Substitutions in a minibinder against a phenylalanine–tRNA ligase domain

The target is the tRNA-binding domain of the phenylalanine–tRNA ligase beta subunit from Bdellovibrio bacteriovorus.

Target sequence: AKDFNHVVIGHILEKDKHPNADKLSLCRVSTGEGVVHQIVCGAQNHKAGDRVIVALPGAVLPGNFAIKKSAVRGVDSAGMLCSLKELGLATESEGIAILPADAPVGKAYA

Starting binder sequence: DSEAARELFSKLSEDDKEEIYNKITVKGPPSPNFILHVVAQHFQDNNIPFEVDEDILDLFADLYRLIKREKESQ

Modelled complex:
Amino acid sequence: AKDFNHVVIGHILEKDKHPNADKLSLCRVSTGEGVVHQIVCGAQNHKAGDRVIVALPGAVLPGNFAIKKSAVRGVDSAGMLCSLKELGLATESEGIAILPADAPVGKAYA
Amino acid sequence: DSEAARELFSKLSEDDKEEIYNKITVKGPPSPNFILHVVAQHFQDNNIPFEVDEDILDLFADLYRLIKREKESQ
Repeated sequence: AKDFNHVVIGHILEKDKHPNADKLSLCRVSTGEGVVHQIVCGAQNHKAGDRVIVALPGAVLPGNFAIKKSAVRGVDSAGMLCSLKELGLATESEGIAILPADAPVGKAYA
Repeated sequence: DSEAARELFSKLSEDDKEEIYNKITVKGPPSPNFILHVVAQHFQDNNIPFEVDEDILDLFADLYRLIKREKESQ
């Protein structure tokens, strides 16, 4: 199926400290087929290698929150790494969702 | 910068603060990561020339707690 909902499974290739904000991270996240996105993240529980849930620009999250490309301290972010809480699938979460290691990169989540 | 963040926060319109509050609380208590993205997009959309950092995000987290406490007392 085509990825029309813009919420997809990603694979963190690299995680670095944000160059201008100590508590933020700069992630390079694959969504398959050679496509890699730069995403700034404010959570602390993820690492290179993790499978994650990516809301790409064009995604509309519960509460009518549209995800857009934005900049944080001069560094572009092409989406958001999501918790289950932001997706309306949990009432509490600790950090962002970390999926099983075999989660299919690029596939729509949910 | 704590001082710069407090100065911006004090100068933000009540409409800006209310709009951000409503967005971050749609699914209950917001995570720091969600606050980050809501605030960054709001500042970009409204041409607010402040680079979002952990200090301004902490102020919005405090705003959430304050308003939630006030609403629960009503």

All structures and binding effects described here are computed, not measured.

1. Together, Ala40→Ser and Gln44→His push predicted binding downward. Both lie in the binder's third helix, where position 40 only grazes target Ser70, Ala71 and Val72 with either side chain. His44 still rests against target Ser70 but lacks the hydrogen bond that Gln44 makes to the backbone of target Lys69. That loss is the likelier cause, although the pairing leaves it unproven. The starting design remains the incumbent, the best design so far.

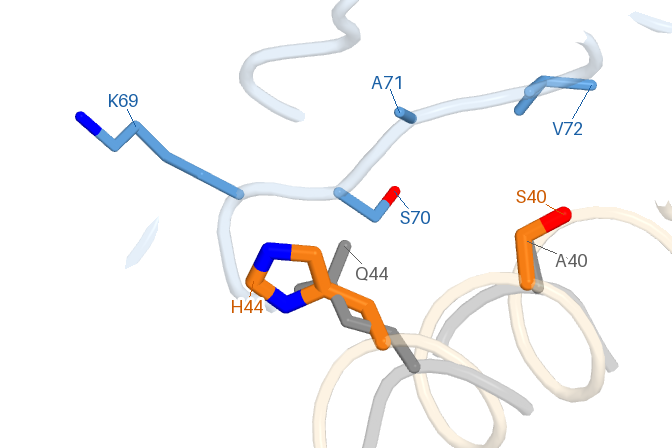
Gln44→His and Ala40→Ser beside target Lys69, Ser70, Ala71 and Val72, with old side chains gray, new ones orange and target residues blue. Here and below, any dashes link polar atoms that lie close in one sampled model; a bond that most other predictions lack is treated as absent in the text.

2. His37→Tyr with Gln41→Glu, compared with the incumbent, is predicted to reduce affinity greatly. In the third helix, Tyr37 trades a hydrogen bond to the target backbone at Val40 for one at Gly79. Glu41 keeps the bond to the backbone of target Lys68 but loses that to Ala66, plausibly because a carboxylate cannot donate hydrogen bonds as an amide does. Binder Glu51 also loses its salt bridge with target Arg73.

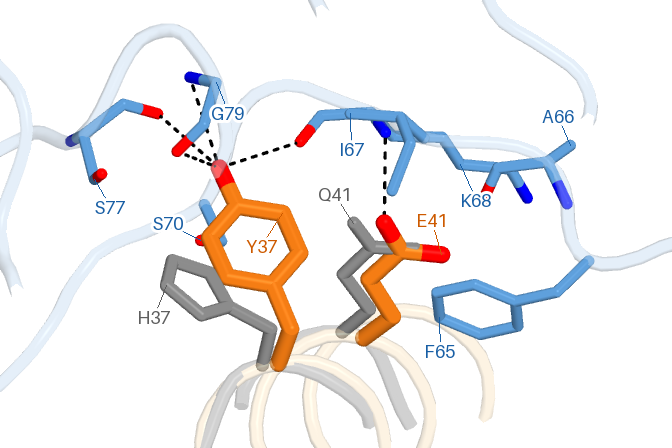
His37→Tyr and Gln41→Glu with target Phe65, Ala66, Lys68 and Gly79.

3. Pro29→Asp and Ala40→Gln are expected to leave the strength of the complex about unchanged. Binder loop residue 29 bonds to target Lys85 through its backbone, which aspartate can do as well as proline. Gln40 reaches far enough to lean on target Val72, but the pair brings no evident benefit and is not kept.

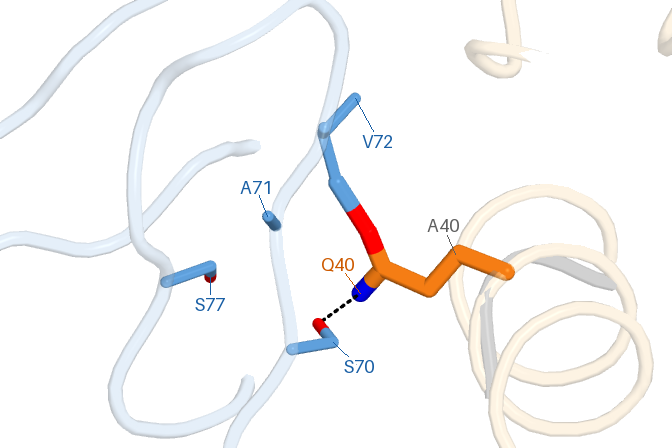
Ala40→Gln near target Ser70, Ala71, Val72 and Ser77.

4. Modelled binding after His37→Asn is on par with that of the incumbent. Asn37 gives up the bond to the backbone of target Val40 while touching target Phe65 and Met80. New backbone hydrogen bonds, from binder Lys27 to target Lys85 and binder Val52 to target Arg73, may compensate. His37 stays, although its bond appears dispensable.

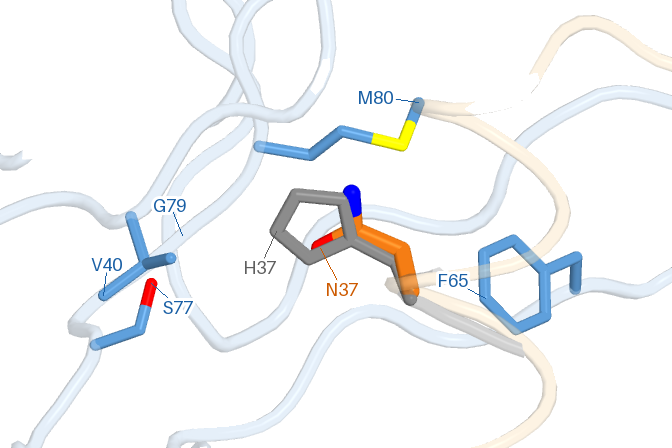
His37→Asn among target Val40, Phe65 and Met80.

5. Carrying Asn33→Met and Gln41→Lys, the binder is predicted to attach far less firmly. In the incumbent, these third-helix amides both hydrogen-bond to the target backbone, Asn33 at Gly42 and Leu81, and Gln41 at Ala66 and Lys68. The variant cannot be placed reliably on the target, so its contacts are unknown. Removing both anchors at once is a plausible cause.

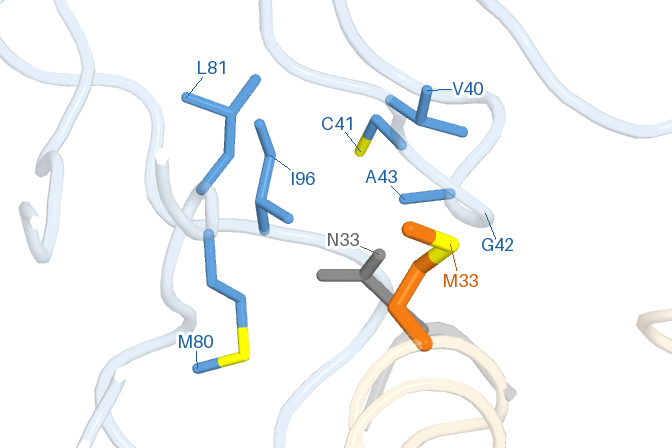
Asn33→Met, laid onto the incumbent's pose, near target Gly42, Ala43 and Leu81.

6. Lys27→Val and Gln41→Pro push computed binding sharply downward. Binder Lys27 normally lies against target Pro62 from a loop, but no dependable arrangement emerges for the variant. Proline cannot reproduce the side-chain hydrogen bonds of Gln41 and tends to disrupt a helix, which makes it the stronger suspect without clearing Val27.

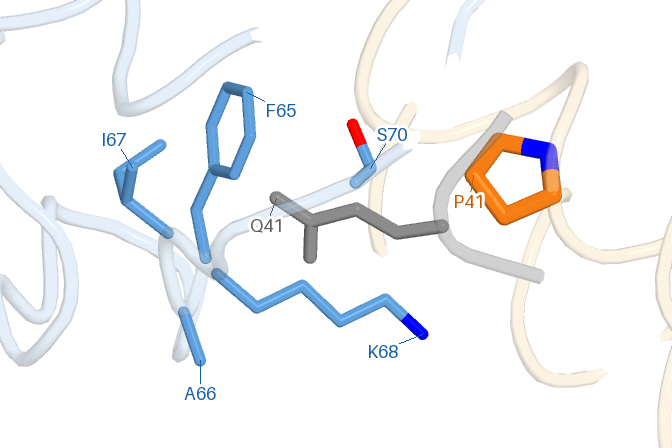
Gln41→Pro beside target Phe65, Ala66, Ile67 and Lys68.

7. Relative to the incumbent, Pro30→Gly with Asn33→Ala is predicted to reduce affinity severely. Binder Pro30 has no lasting contact with the target, though glycine could loosen the loop leading into the third helix. Alanine removes the amide that holds target Gly42 and Leu81. Either could matter, and the variant's placement is too uncertain to decide between them.

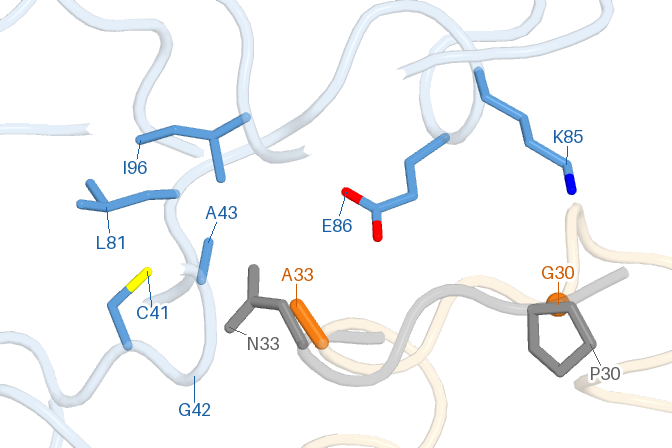
Asn33→Ala and Pro30→Gly with target Gly42, Leu81, Lys85 and Glu86.

8. Asn33→Asp is expected to weaken the complex. Asp33 sits against target Cys41 and Gly42 and retains the bond to the Gly42 backbone, but the bond to target Leu81 disappears. Aspartate has nearly the shape of asparagine, so this lone substitution suggests that the site prefers a neutral side chain able to donate a hydrogen bond.

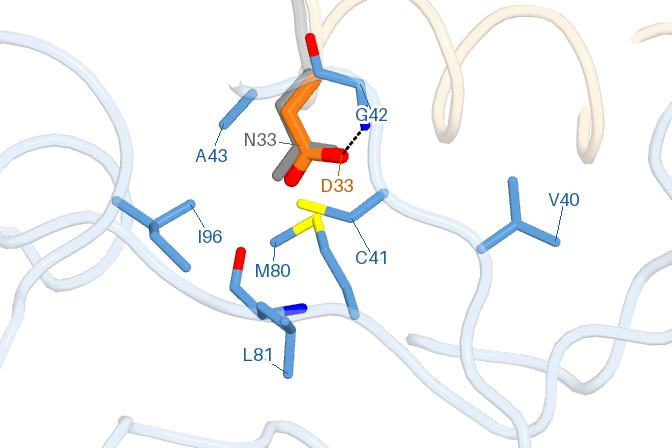
Asn33→Asp beside target Cys41, Gly42 and Leu81.

9. Predicted binding after Leu36→Lys and Asp45→Glu is far worse than that of the incumbent. In the third helix, Leu36 occupies a nonpolar patch of target Leu24, Cys41 and Val72, while Asp45 forms a salt bridge with target Lys68. The variant yields no trustworthy bound structure. Glutamate conserves the charge, whereas lysine would bring one into nonpolar surroundings, probably the costlier change.

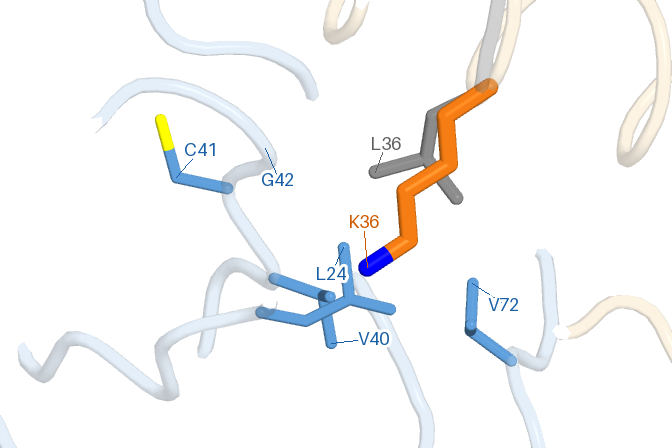
Leu36→Lys, laid onto the incumbent's pose, near target Leu24, Cys41 and Val72.

10. With Asn33→Leu and Asp45→Glu, the binder is expected to attach less firmly. Leu33 touches target Gly42, Ala43 and Gly95 but cannot form asparagine's side-chain hydrogen bonds, and packing seems a poor replacement for them. Glu45 preserves the salt bridge with target Lys68, which adds to the suspicion that Lys36 is the main problem in step 9.

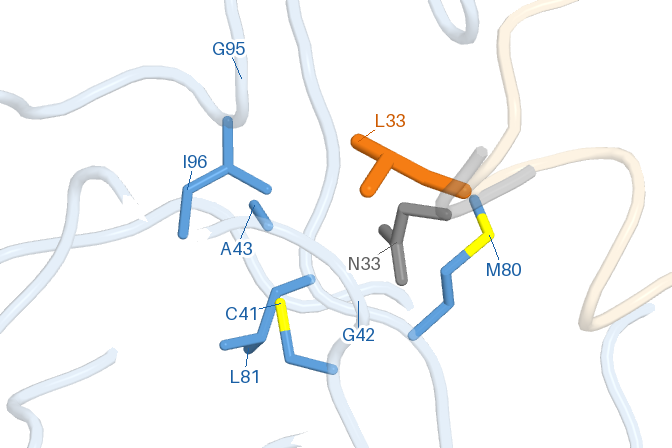
Asn33→Leu among target Gly42, Ala43, Leu81 and Gly95.

11. Phe34→Leu pushes predicted binding upward. Early in the third helix, leucine meets the same target residues as phenylalanine: Phe65, Met80 and Glu86. Binder Lys23 and His37 now also reach target Phe65, and binder Glu54 gains a salt bridge with the target's own Lys23, although some packing elsewhere is lost. The smaller side chain may let its neighbors settle around target Phe65. This variant becomes the incumbent.

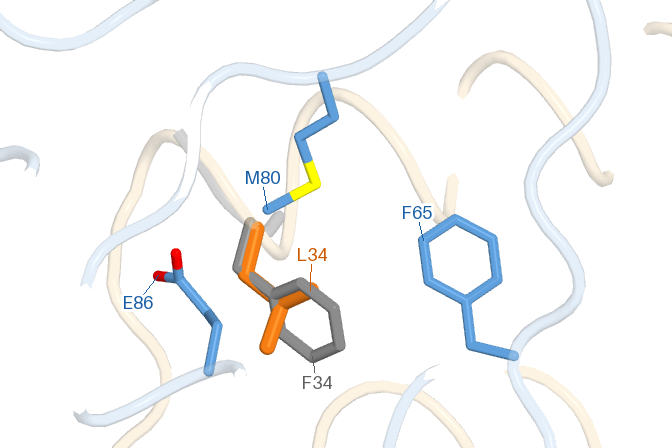
Phe34→Leu against target Phe65, Met80 and Glu86.

12. Leu34→Tyr with Val52→Ile, compared with the incumbent, is predicted to reduce affinity greatly. Tyr34 retains leucine's partners, but restoring a ring and adding a hydroxyl may crowd the site, consistent with step 11. In the loop after the third helix, Ile52 merely brushes target Arg73, where Val52 makes a backbone hydrogen bond. The two effects cannot be separated.

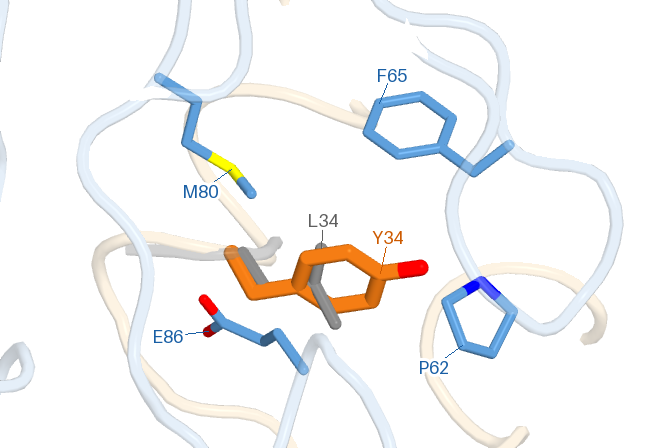
Leu34→Tyr with target Pro62, Phe65, Met80 and Glu86.

13. Pro32→Asn and Asn47→Lys are expected to leave the complex about as stable as before. One lies at the beginning of the binder's third helix and the other in the loop beyond it. Neither position engages the target consistently, before or after, which probably explains the tolerance. The incumbent stands.

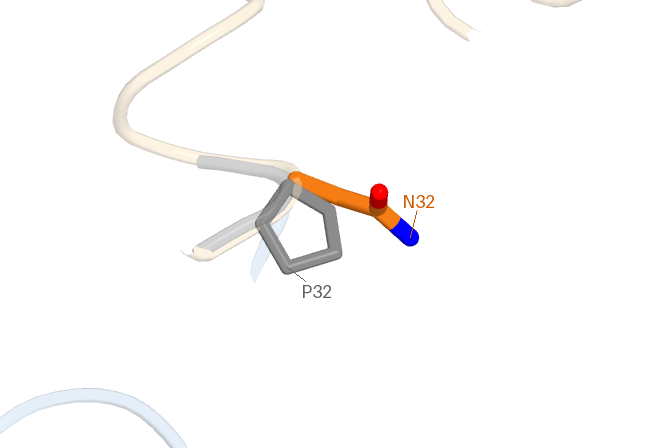
Pro32→Asn, with no target residue close enough to be drawn.

14. Computed binding after Val26→Ala and Asp53→Glu is better than that of the incumbent. Both are binder loop positions. Ala26 keeps valine's contact with target Pro62, and Glu53 makes a backbone hydrogen bond to target Arg73, which Asp53 only skims. Binder Lys27 gains contact with target Pro62 and Gly88, and binder Ile56 with target Leu24, while binder Leu36 leaves target Val72 and Glu54 loses its salt bridge. The loops may fit better overall, and both substitutions carry forward with the credit undivided.

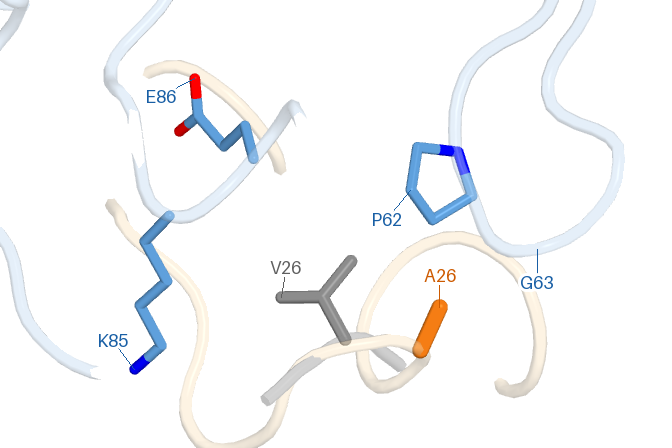
Val26→Ala near target Pro62, Gly63, Lys85 and Glu86.

15. Carrying Asp55→Glu, the binder is predicted to attach much less firmly. Binder loop residue Asp55 lies against target Lys23 and forms a salt bridge with it, whereas Glu55 finds no stable partner. Binder Ile56 and Leu57 also lose their hold on target Leu24, and Leu57 on target Lys23. Since the charge is conserved, the extra length apparently unsettles this segment in the present sequence.

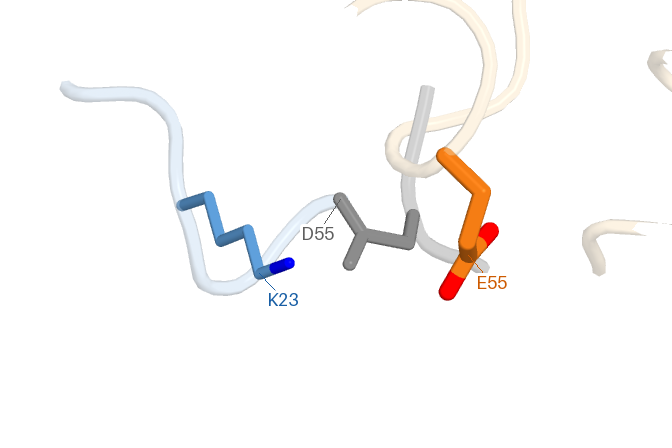
Asp55→Glu beside target Lys23.

16. In the binder, Lys23→Met and Gln41→His push modelled binding steeply downward. Met23, in the second helix, maintains contact with target Phe65. His41 keeps the bonds to the target backbone at Ala66 and Lys68 and adds one to target Ser70, yet no longer meets Phe65. Binder Ala26 and Lys27 also part from target Pro62. Preserving hydrogen bonds seems insufficient when the surrounding packing suffers.

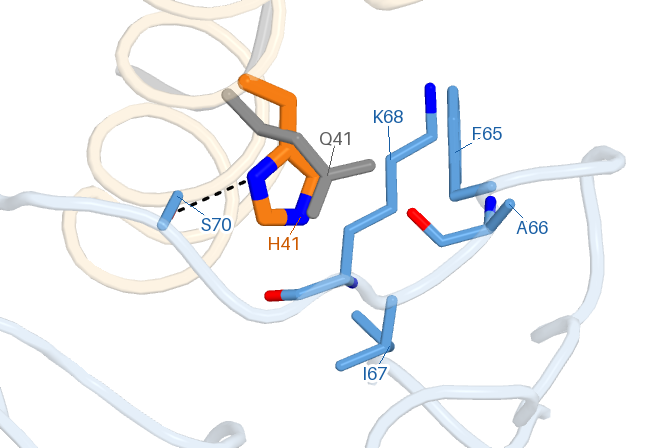
Gln41→His with target Phe65, Ala66, Lys68 and Ser70.

17. Glu54→Asp is predicted to preserve roughly the incumbent's affinity. From its loop, binder Glu54 makes only glancing contact with target Asn20, Ala21, Asp22 and Arg73, and Asp54 with Arg73 alone. Shortening so loosely engaged a side chain apparently costs little and gains little. Glu54 is retained.

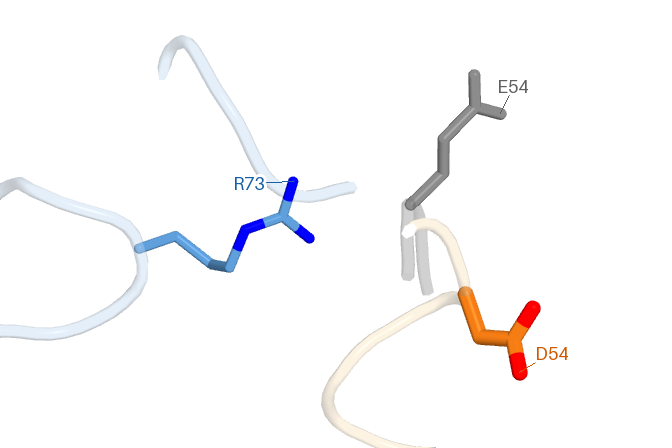
Glu54→Asp near target Arg73.

18. Ala40→Asn and Asp55→Glu are expected to strengthen the complex. Asn40 hydrogen-bonds to the backbone of target Ala71 and rests on Val72, both of which alanine hardly reaches. Glu55 gives up the salt bridge but lies along target Ala21, Asp22 and Lys23, bonding to the backbone of the latter two despite the like charge of Asp22. This variant differs from that of step 15 only by Asn40, so asparagine makes the difference when Glu55 is present. The contacts do not explain how it alters the behavior of Glu55. Both substitutions are kept.

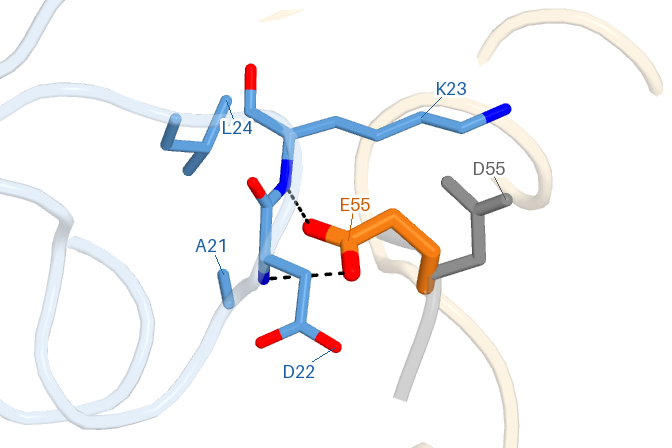
Asp55→Glu alongside target Ala21, Asp22, Lys23 and Leu24.

The best design overall carries Val26→Ala, Phe34→Leu, Ala40→Asn, Asp53→Glu and Asp55→Glu. It is predicted to bind far better than the starting design, and its interface is modelled with confidence.

Final binder sequence: DSEAARELFSKLSEDDKEEIYNKITAKGPPSPNLILHVVNQHFQDNNIPFEVEEEILDLFADLYRLIKREKESQ

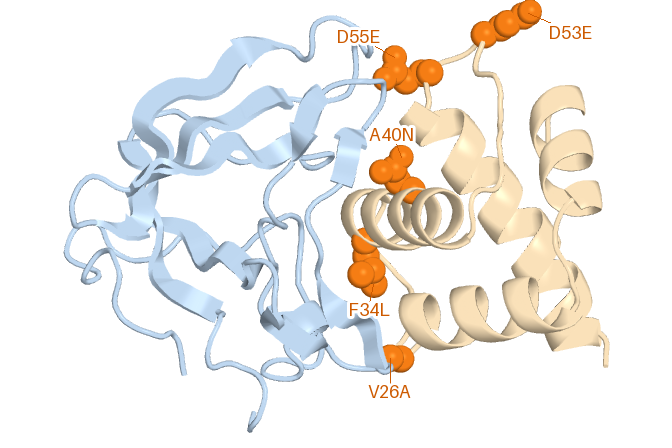
The final complex, with the target pale blue, the binder pale orange and side chains that differ from the start as orange spheres.

The predictions favor a binder whose third helix offers neutral amides to the target's backbone: Asn33 to Gly42 and Leu81, Asn40 to Ala71, Gln41 to Ala66 and Lys68, and Gln44 to Lys69 and Ala71. The preference for Asn33 is supported by a lone substitution, whereas those for Gln41 and Gln44 rest on paired ones. Among these amides, the favored design places moderately sized nonpolar side chains, with Leu34 on target Phe65 and Met80, Val38 on target Phe65, and Leu36 on target Leu24. An acid at binder position 45 pairs with target Lys68.

On one flank, binder Ala26 and Lys27 cover target Pro62, and binder Ser31 bonds to target Glu86. On the other, nonpolar Ile56 and Leu57 cover target Leu24, and binder Asp58 pairs with target Lys23. Glu53 is favored as tested, alongside Ala26, and binder positions 29, 32, 47 and 54 appear tolerant of the substitutions tried.

The predictions argue against replacing the amides at binder positions 33, 41 and 44, against an aromatic ring at 34 and, less certainly, against a charge at 36. They also disfavor Glu55 without Asn40, so even a conservative substitution needs to be judged in the sequence that will carry it.